The target is a flagellar protein from Bacillaceae.

Target sequence: MELTNCPNCDALFAKTKFRDVCDACYKEEEKKFDTVYQYIRKRENRMAMISQVVEATGVDESLIIKFVKTGKLRTSQFPNLGVLCEQCGTLTREGRLCNSCSTSLRSELNLHEQEEARRREIEIKEKRTTYFTHKS

Starting binder: SLEESLEEFEKAFEIFKDIYETKDLENLSLEEYVKLTEALDDIRKVGYQIDIEINLLLNEDLPPGTFGGEELEFFEKIIEELQKRIDEYLKNQ

Predicted complex (target, then binder):
Amino acid sequence: MELTNCPNCDALFAKTKFRDVCDACYKEEEKKFDTVYQYIRKRENRMAMISQVVEATGVDESLIIKFVKTGKLRTSQFPNLGVLCEQCGTLTREGRLCNSCSTSLRSELNLHEQEEARRREIEIKEKRTTYFTHKS
Amino acid sequence: SLEESLEEFEKAFEIFKDIYETKDLENLSLEEYVKLTEALDDIRKVGYQIDIEINLLLNEDLPPGTFGGEELEFFEKIIEELQKRIDEYLKNQ
């Protein structure tokens, strides 16, 4: 349990699993969630992209992303909202990783492969040097 | 899935029920208030999930609150009372 200040209005509140703002701000978020929910739950809107949800409801994109990140909107049920990056949690359109995390992982794998190749080359050189010295 | 959502609902409801039935609700600690608030918020979230999962299964636009509507209304009233108690506690700090 942690007491902290609301990032929106600086009011003191108890931070919880679901509440990172004070009660007043949370109630406003819940009203906006209900507005988004009433729109997207309809069959015709189930495949809406975030931009379409923003246009139809007037709810800020950042708050809609927060609803996805907190599990209030599940991307398995609303697939055109995107998917959460498994590494950093950023909302991405496709795949398990966002572009940034995918690029970082590929760079790490390339560096690992280069280091393995370099280590093998050093081992070969050391083995060759040992044979040469021994024969001499 | 609907089965997973129903399990989540039961888990959150058991946490709520444990506090509601075993604690002195007029003298809850802040930690107990937070746990109860988290359980009720979880129940509400899962209620929305159950509603949409039923709509997906039936491929229909059922009204929100079709599943557990009376129970959700009851929990909304409990959430309001808890918020008042949390606000009162914070004023006395």

Every structure and binding outcome here comes from computation, not measurement.

## Design 1: S5A+T37I

What S5A+T37I does to predicted binding, relative to the starting binder, is reduce it. Binder S5, in helix 1, only grazes target R74, while T37, in helix 2, rests against target R19. Both replacements remove a hydroxyl group, and isoleucine may be a poorer neighbor for a charged arginine. The variant cannot be placed reliably on the target, however, so the cause is uncertain. The starting binder remains the working design.

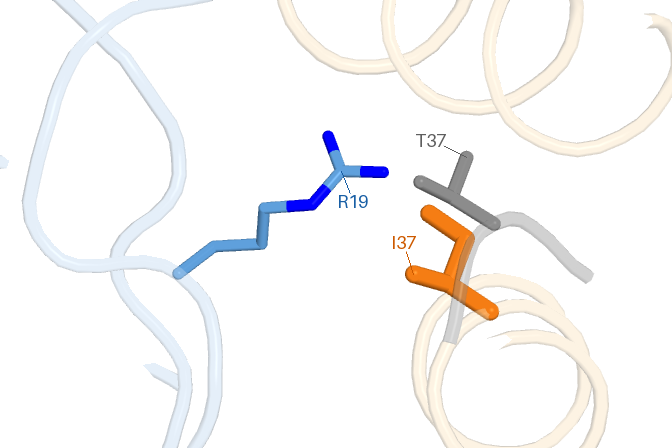
T37I beside target R19, with the old side chain in gray, the new one in orange and the target in blue. Only one of the repeated predictions is pictured each time, with dashes for its possible hydrogen bonds; the text counts only contacts that most of the models share.

## Design 2: D51N+P64R

The predicted affinity of D51N+P64R is severely compromised. Binder D51, in helix 2, hydrogen-bonds to target Y37 and forms a salt bridge with target R41, which the binder's loop residue P64 also touches. Asparagine keeps the shape of aspartate without its charge, and arginine adds a positive charge near target R41. Either could make that arginine harder to accommodate, although the model gives no dependable complex to inspect. Neither replacement is kept.

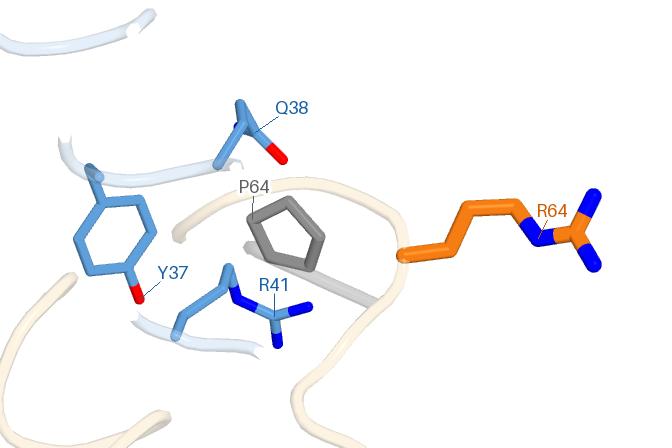
P64R, overlaid on the working design's pose, with target Y37, Q38 and R41.

## Design 3: D51N+Q83E

Carrying D51N+Q83E, the binder is predicted to interact far more weakly than the working design. Binder Q83, in helix 3, hydrogen-bonds to target R19 and lies against target D23, which a glutamate might repel. Again the bound arrangement is uncertain. Two large losses now share D51N, which suggests that the charge at binder position 51 matters, but neither tests it alone. The working design stays as it is.

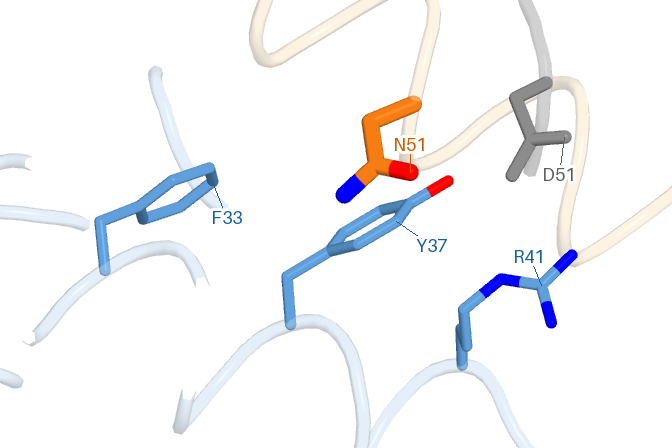
D51N, overlaid on the working design's pose, with target F33, Y37 and R41.

## Design 4: N55Q+P64E

The computed consequence of N55Q+P64E for complex formation is a large gain. Binder N55, in helix 2, only brushes target R41 and R46, whereas glutamine, one methylene longer, hydrogen-bonds to R41. In the loop, binder E64 trades proline's contact with target R41 for one with Q38, despite lying near the like charge of target D34.

Nearby, binder I52 gains a backbone hydrogen bond to target Y37 and shifts its packing from R41 to R46, while binder E53 and D61 lose contacts with target Q77 and K42, respectively. Glutamine's reach and an added acid near a basic patch are both plausible contributors. The pair is carried forward into the working design.

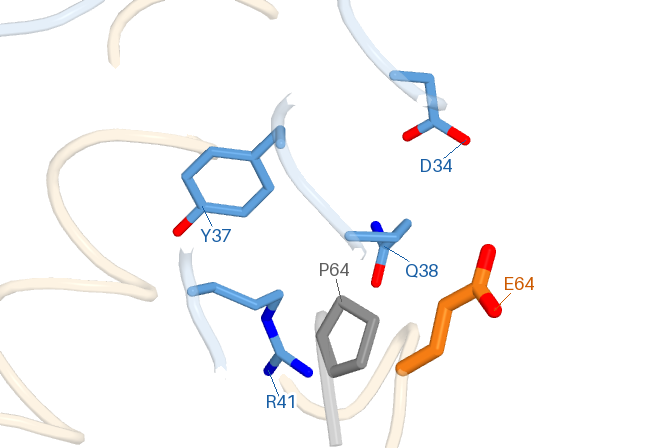
P64E with target D34, Y37, Q38 and R41.

## Design 5: D41L+Q83M

D41L+Q83M is expected to weaken the complex greatly. Binder D41, in helix 2, lies against target F18 and Y26 and forms a salt bridge with R19. Leucine might suit the two aromatic rings, but it cannot pair with the arginine. Methionine, meanwhile, removes the binder's polar amide beside target D23. Lost polar interactions are a reasonable inference, though no reliable structure supports it, and the pair is set aside.

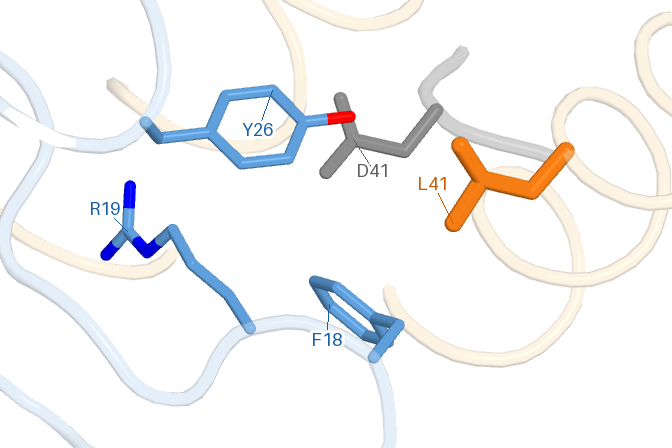
D41L with target F18, R19 and Y26.

## Design 6: D42G+L56I

What D42G+L56I does to modelled binding is improve it. Both positions lie in helix 2. Binder D42 presses against target F18, which glycine hardly reaches, so the replacement may spare the cost of holding a charge against a nonpolar ring. Binder I56 keeps leucine's contact with target Q77 but not that with R46.

Elsewhere, binder V34 meets target A14, binder K45 hydrogen-bonds to the backbone of target T70, and binder I52 regains target R41. The salt bridge from binder E53 to target R74 is lost. Both replacements join the working design.

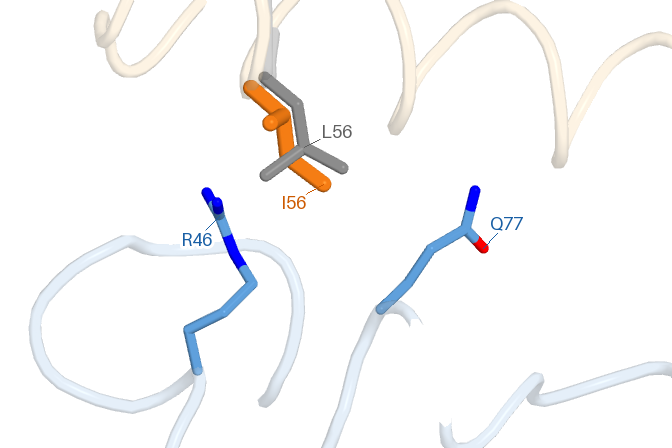
L56I with target R46 and Q77.

## Design 7: L62Y

With L62Y, predicted affinity is compromised. This binder loop residue hydrogen-bonds to target R41 through its backbone, and tyrosine preserves that bond. The losses lie elsewhere: binder D61 gives up its packing and salt bridge with target R43, and binder K45 leaves target G71. The larger ring may disturb the way the loop presents its neighboring aspartate. The working design keeps L62.

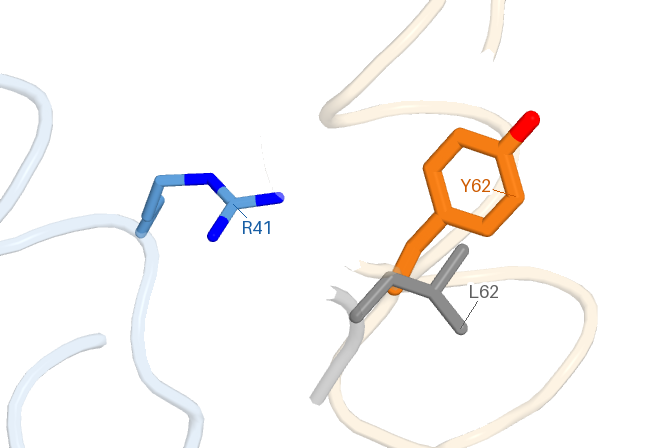
L62Y with target R41.

## Design 8: D41V+Q83W

Carrying D41V+Q83W, the binder forms a much weaker predicted interaction than the working design. Binder V41 still touches target F18 but loses Y26 and the salt bridge to R19. Binder W83 leaves target D23 and spreads over T16, R19 and Y26, while binder E38 loses its hold on target T16 and the K17 backbone. The new nonpolar contact apparently fails to repay the lost polar interactions, although the two replacements cannot be judged separately. Both are dropped.

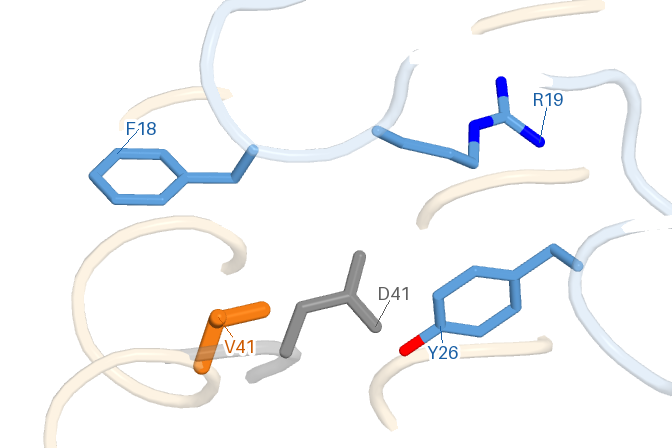
D41V with target F18, R19 and Y26.

## Design 9: I79S

For I79S, the predicted consequence for complex formation is a gain. Binder position 79, in helix 3, makes only glancing contact with target R19 as either isoleucine or serine. The new interaction is a hydrogen bond from binder R44 to target Y26. A smaller, polar side chain may let the surrounding residues settle more favorably, so the benefit appears to be indirect. S79 enters the working design.

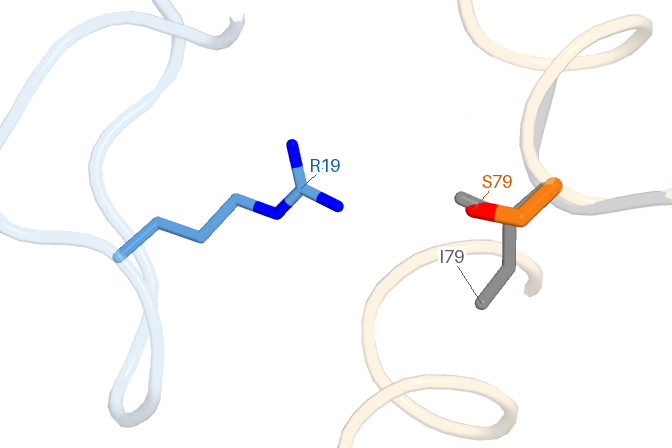
I79S with target R19.

## Design 10: Q83Y

Q83Y is expected to weaken the complex. In the working design, binder Q83 rests against target D23. Tyrosine keeps that contact and adds packing and a hydrogen bond with target R19, and binder K45 gains contact with target F18. However, binder D87 now sits near the like charge of target D23. That repulsion may outweigh the additions, but the contacts do not fully explain the result. Q83 is retained.

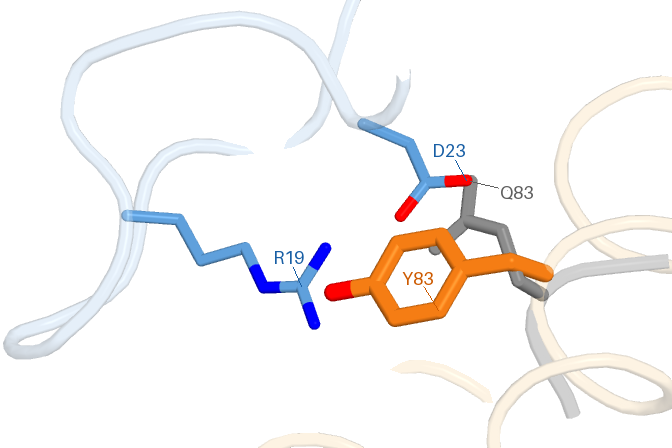
Q83Y with target R19 and D23.

## Design 11: I56L

What I56L does to predicted binding is essentially nothing. Restoring leucine to the binder recovers contact with target R46 alongside Q77, while binder I52 loses contact with target R41. This reversal helps to interpret design 6: if the two isomers are interchangeable at position 56, D42G is the likelier source of that gain, with the caveat that S79 is now present. The working design keeps I56.

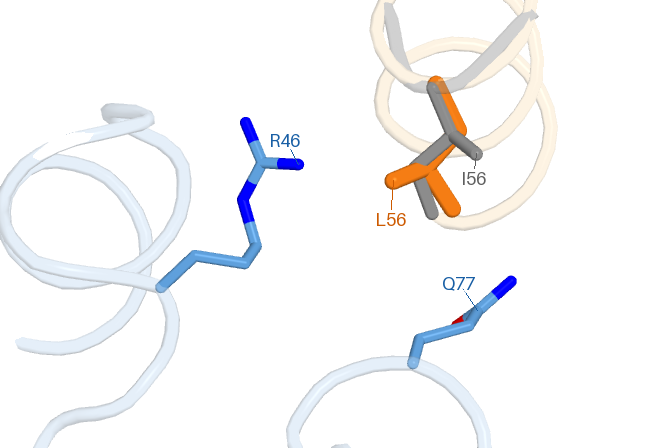
I56L with target R46 and Q77.

## Design 12: D51F+I52E

Computed affinity for D51F+I52E is badly compromised. Binder I52 nestles among target Y37, R41, R46, Q77 and F78, where aromatic rings and the aliphatic stems of polar side chains can shelter a hydrophobic group. Glutamate would probably pay a penalty for shedding water there. Phenylalanine at binder position 51 can reproduce neither aspartate's hydrogen bond to target Y37 nor its salt bridge to R41. No trustworthy placement emerges to separate these effects, and neither replacement is kept.

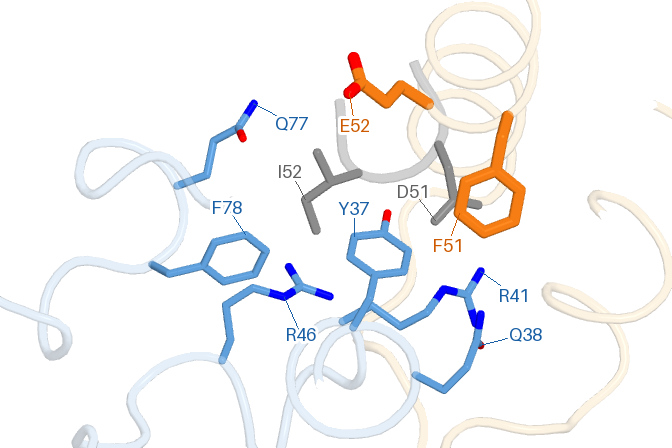
D51F+I52E, overlaid on the working design's pose, with target Y37, Q38, R41, R46, Q77 and F78.

## Design 13: E31F+D61Y

With E31F+D61Y, the binder's modelled interaction is far weaker than that of the working design. Binder E31, in helix 2, scarcely reaches target M1. The loop residue D61, by contrast, forms salt bridges with target R43 and R46 and hydrogen-bonds to the R43 backbone. Removing its charge is the more obvious suspect, but the replacements come together and the variant's position on the target is unresolved. The working design is unchanged.

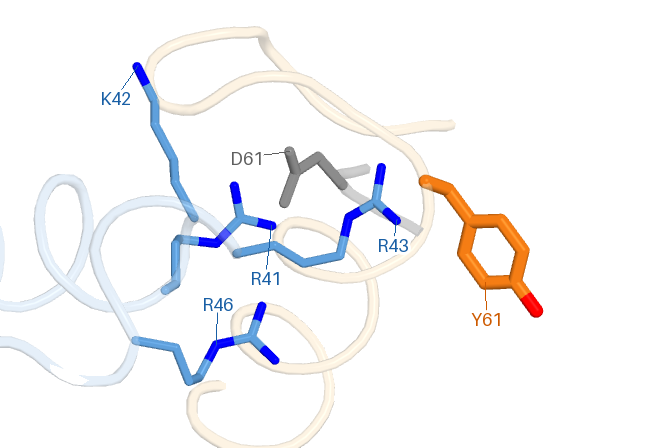
D61Y, overlaid on the working design's pose, with target R41, K42, R43 and R46.

## Design 14: L30E+P63L

L30E+P63L brings a large predicted loss in complex formation. Binder position 30, in helix 2, still touches target M1, but now offers a carboxylate to a nonpolar side chain. In the loop, leucine loses proline's slight contact with target R41 and removes a restraint on the binder's backbone. Contacts shift widely: binder V34 leaves target A14, binder R44 loses its bond to target Y26, and binder L90 meets target D34. This suggests an altered seating of the binder, and the pair is discarded.

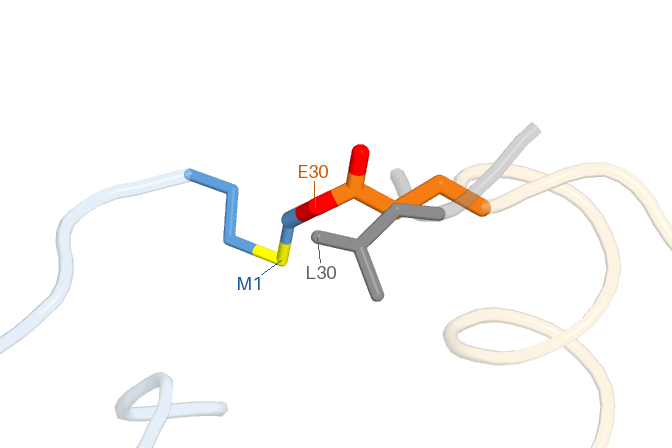
L30E with target M1.

## Design 15: D51E+I56V

D51E+I56V is expected to loosen the complex. Binder E51 keeps the negative charge and the hydrogen bond to target Y37, yet loses the salt bridge to R41, which suggests that length matters as well as charge. The smaller V56 loses target Q77 and only skims R46. Hydrogen bonds from binder R44, Y48 and Q49 also disappear, although binder Q55 gains one to the target R41 backbone. Neither of these conservative replacements is carried forward.

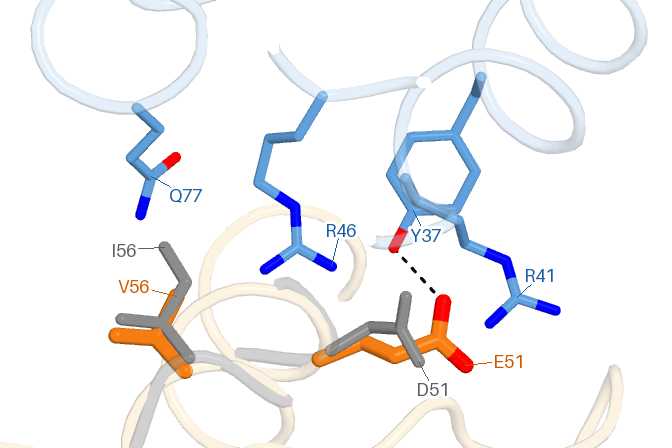
D51E+I56V with target Y37, R41, R46 and Q77.

## Design 16: I52E+E60R

Predicted affinity for I52E+E60R is sharply reduced. Glutamate again replaces the binder isoleucine that lies against target Y37 and F78. Binder E60, in the loop, is at the fringe of target R43, where an arginine would bring like charges together. The variant has no well-defined bound arrangement. Together with design 12, it points to a need for a nonpolar residue at position 52, without isolating that effect. The pair is not kept.

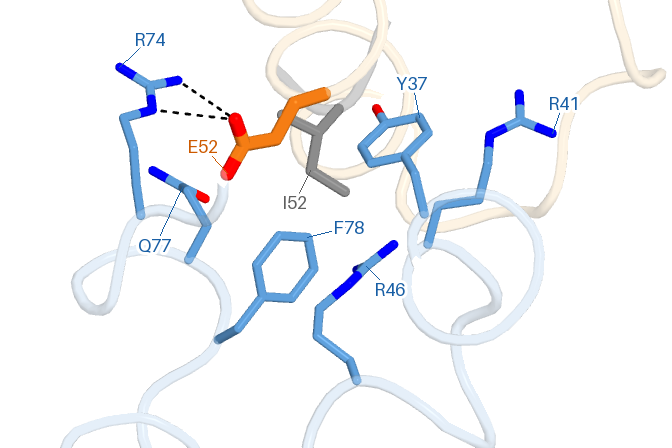
I52E, overlaid on the working design's pose, with target Y37, R41, R46, R74, Q77 and F78.

## What the predictions favor

The best of the series is design 9, which carries N55Q+P64E, D42G+L56I and I79S and is predicted to bind far better than the starting binder.

Final binder: SLEESLEEFEKAFEIFKDIYETKDLENLSLEEYVKLTEALDGIRKVGYQIDIEIQILLNEDLPEGTFGGEELEFFEKISEELQKRIDEYLKNQ

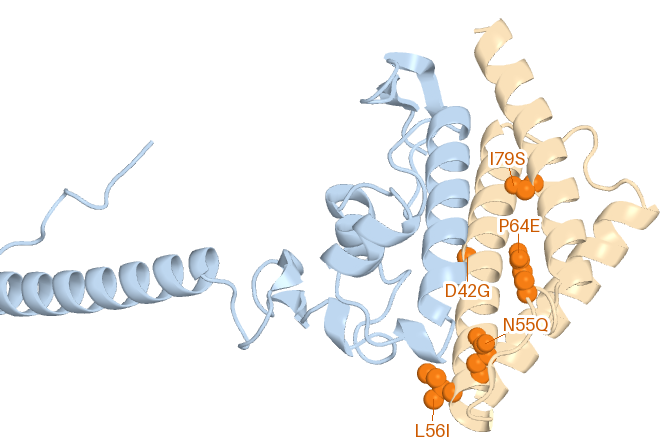
The whole final complex, with the target in pale blue, the binder in pale orange and the side chains that differ from the start as orange spheres.

Binder helix 2 and the loop after it carry most of the modelled interface. The predictions favor short acidic side chains facing the target's arginines: binder D41 for target R19, D51 for R41, and D61 for R43 and R46. Between them, binder Y48 supplies an aromatic ring against target F33 and Y37, and binder I52 a hydrophobic group against target Y37 and F78. Binder Q55 reaches target R41 and is favored in combination with E64, while nonpolar L30 and V34 cover target M1.

At the binder's margins, the predictions favor serine over isoleucine at position 79 and probably glycine over aspartate at 42, and they accept either leucine or isoleucine at 56. They disfavor tyrosine at 62 or 83, even where it adds contacts. On the evidence of paired replacements, the main things to avoid are removing the charge at binder position 41, 51 or 61 and introducing an acid at 52.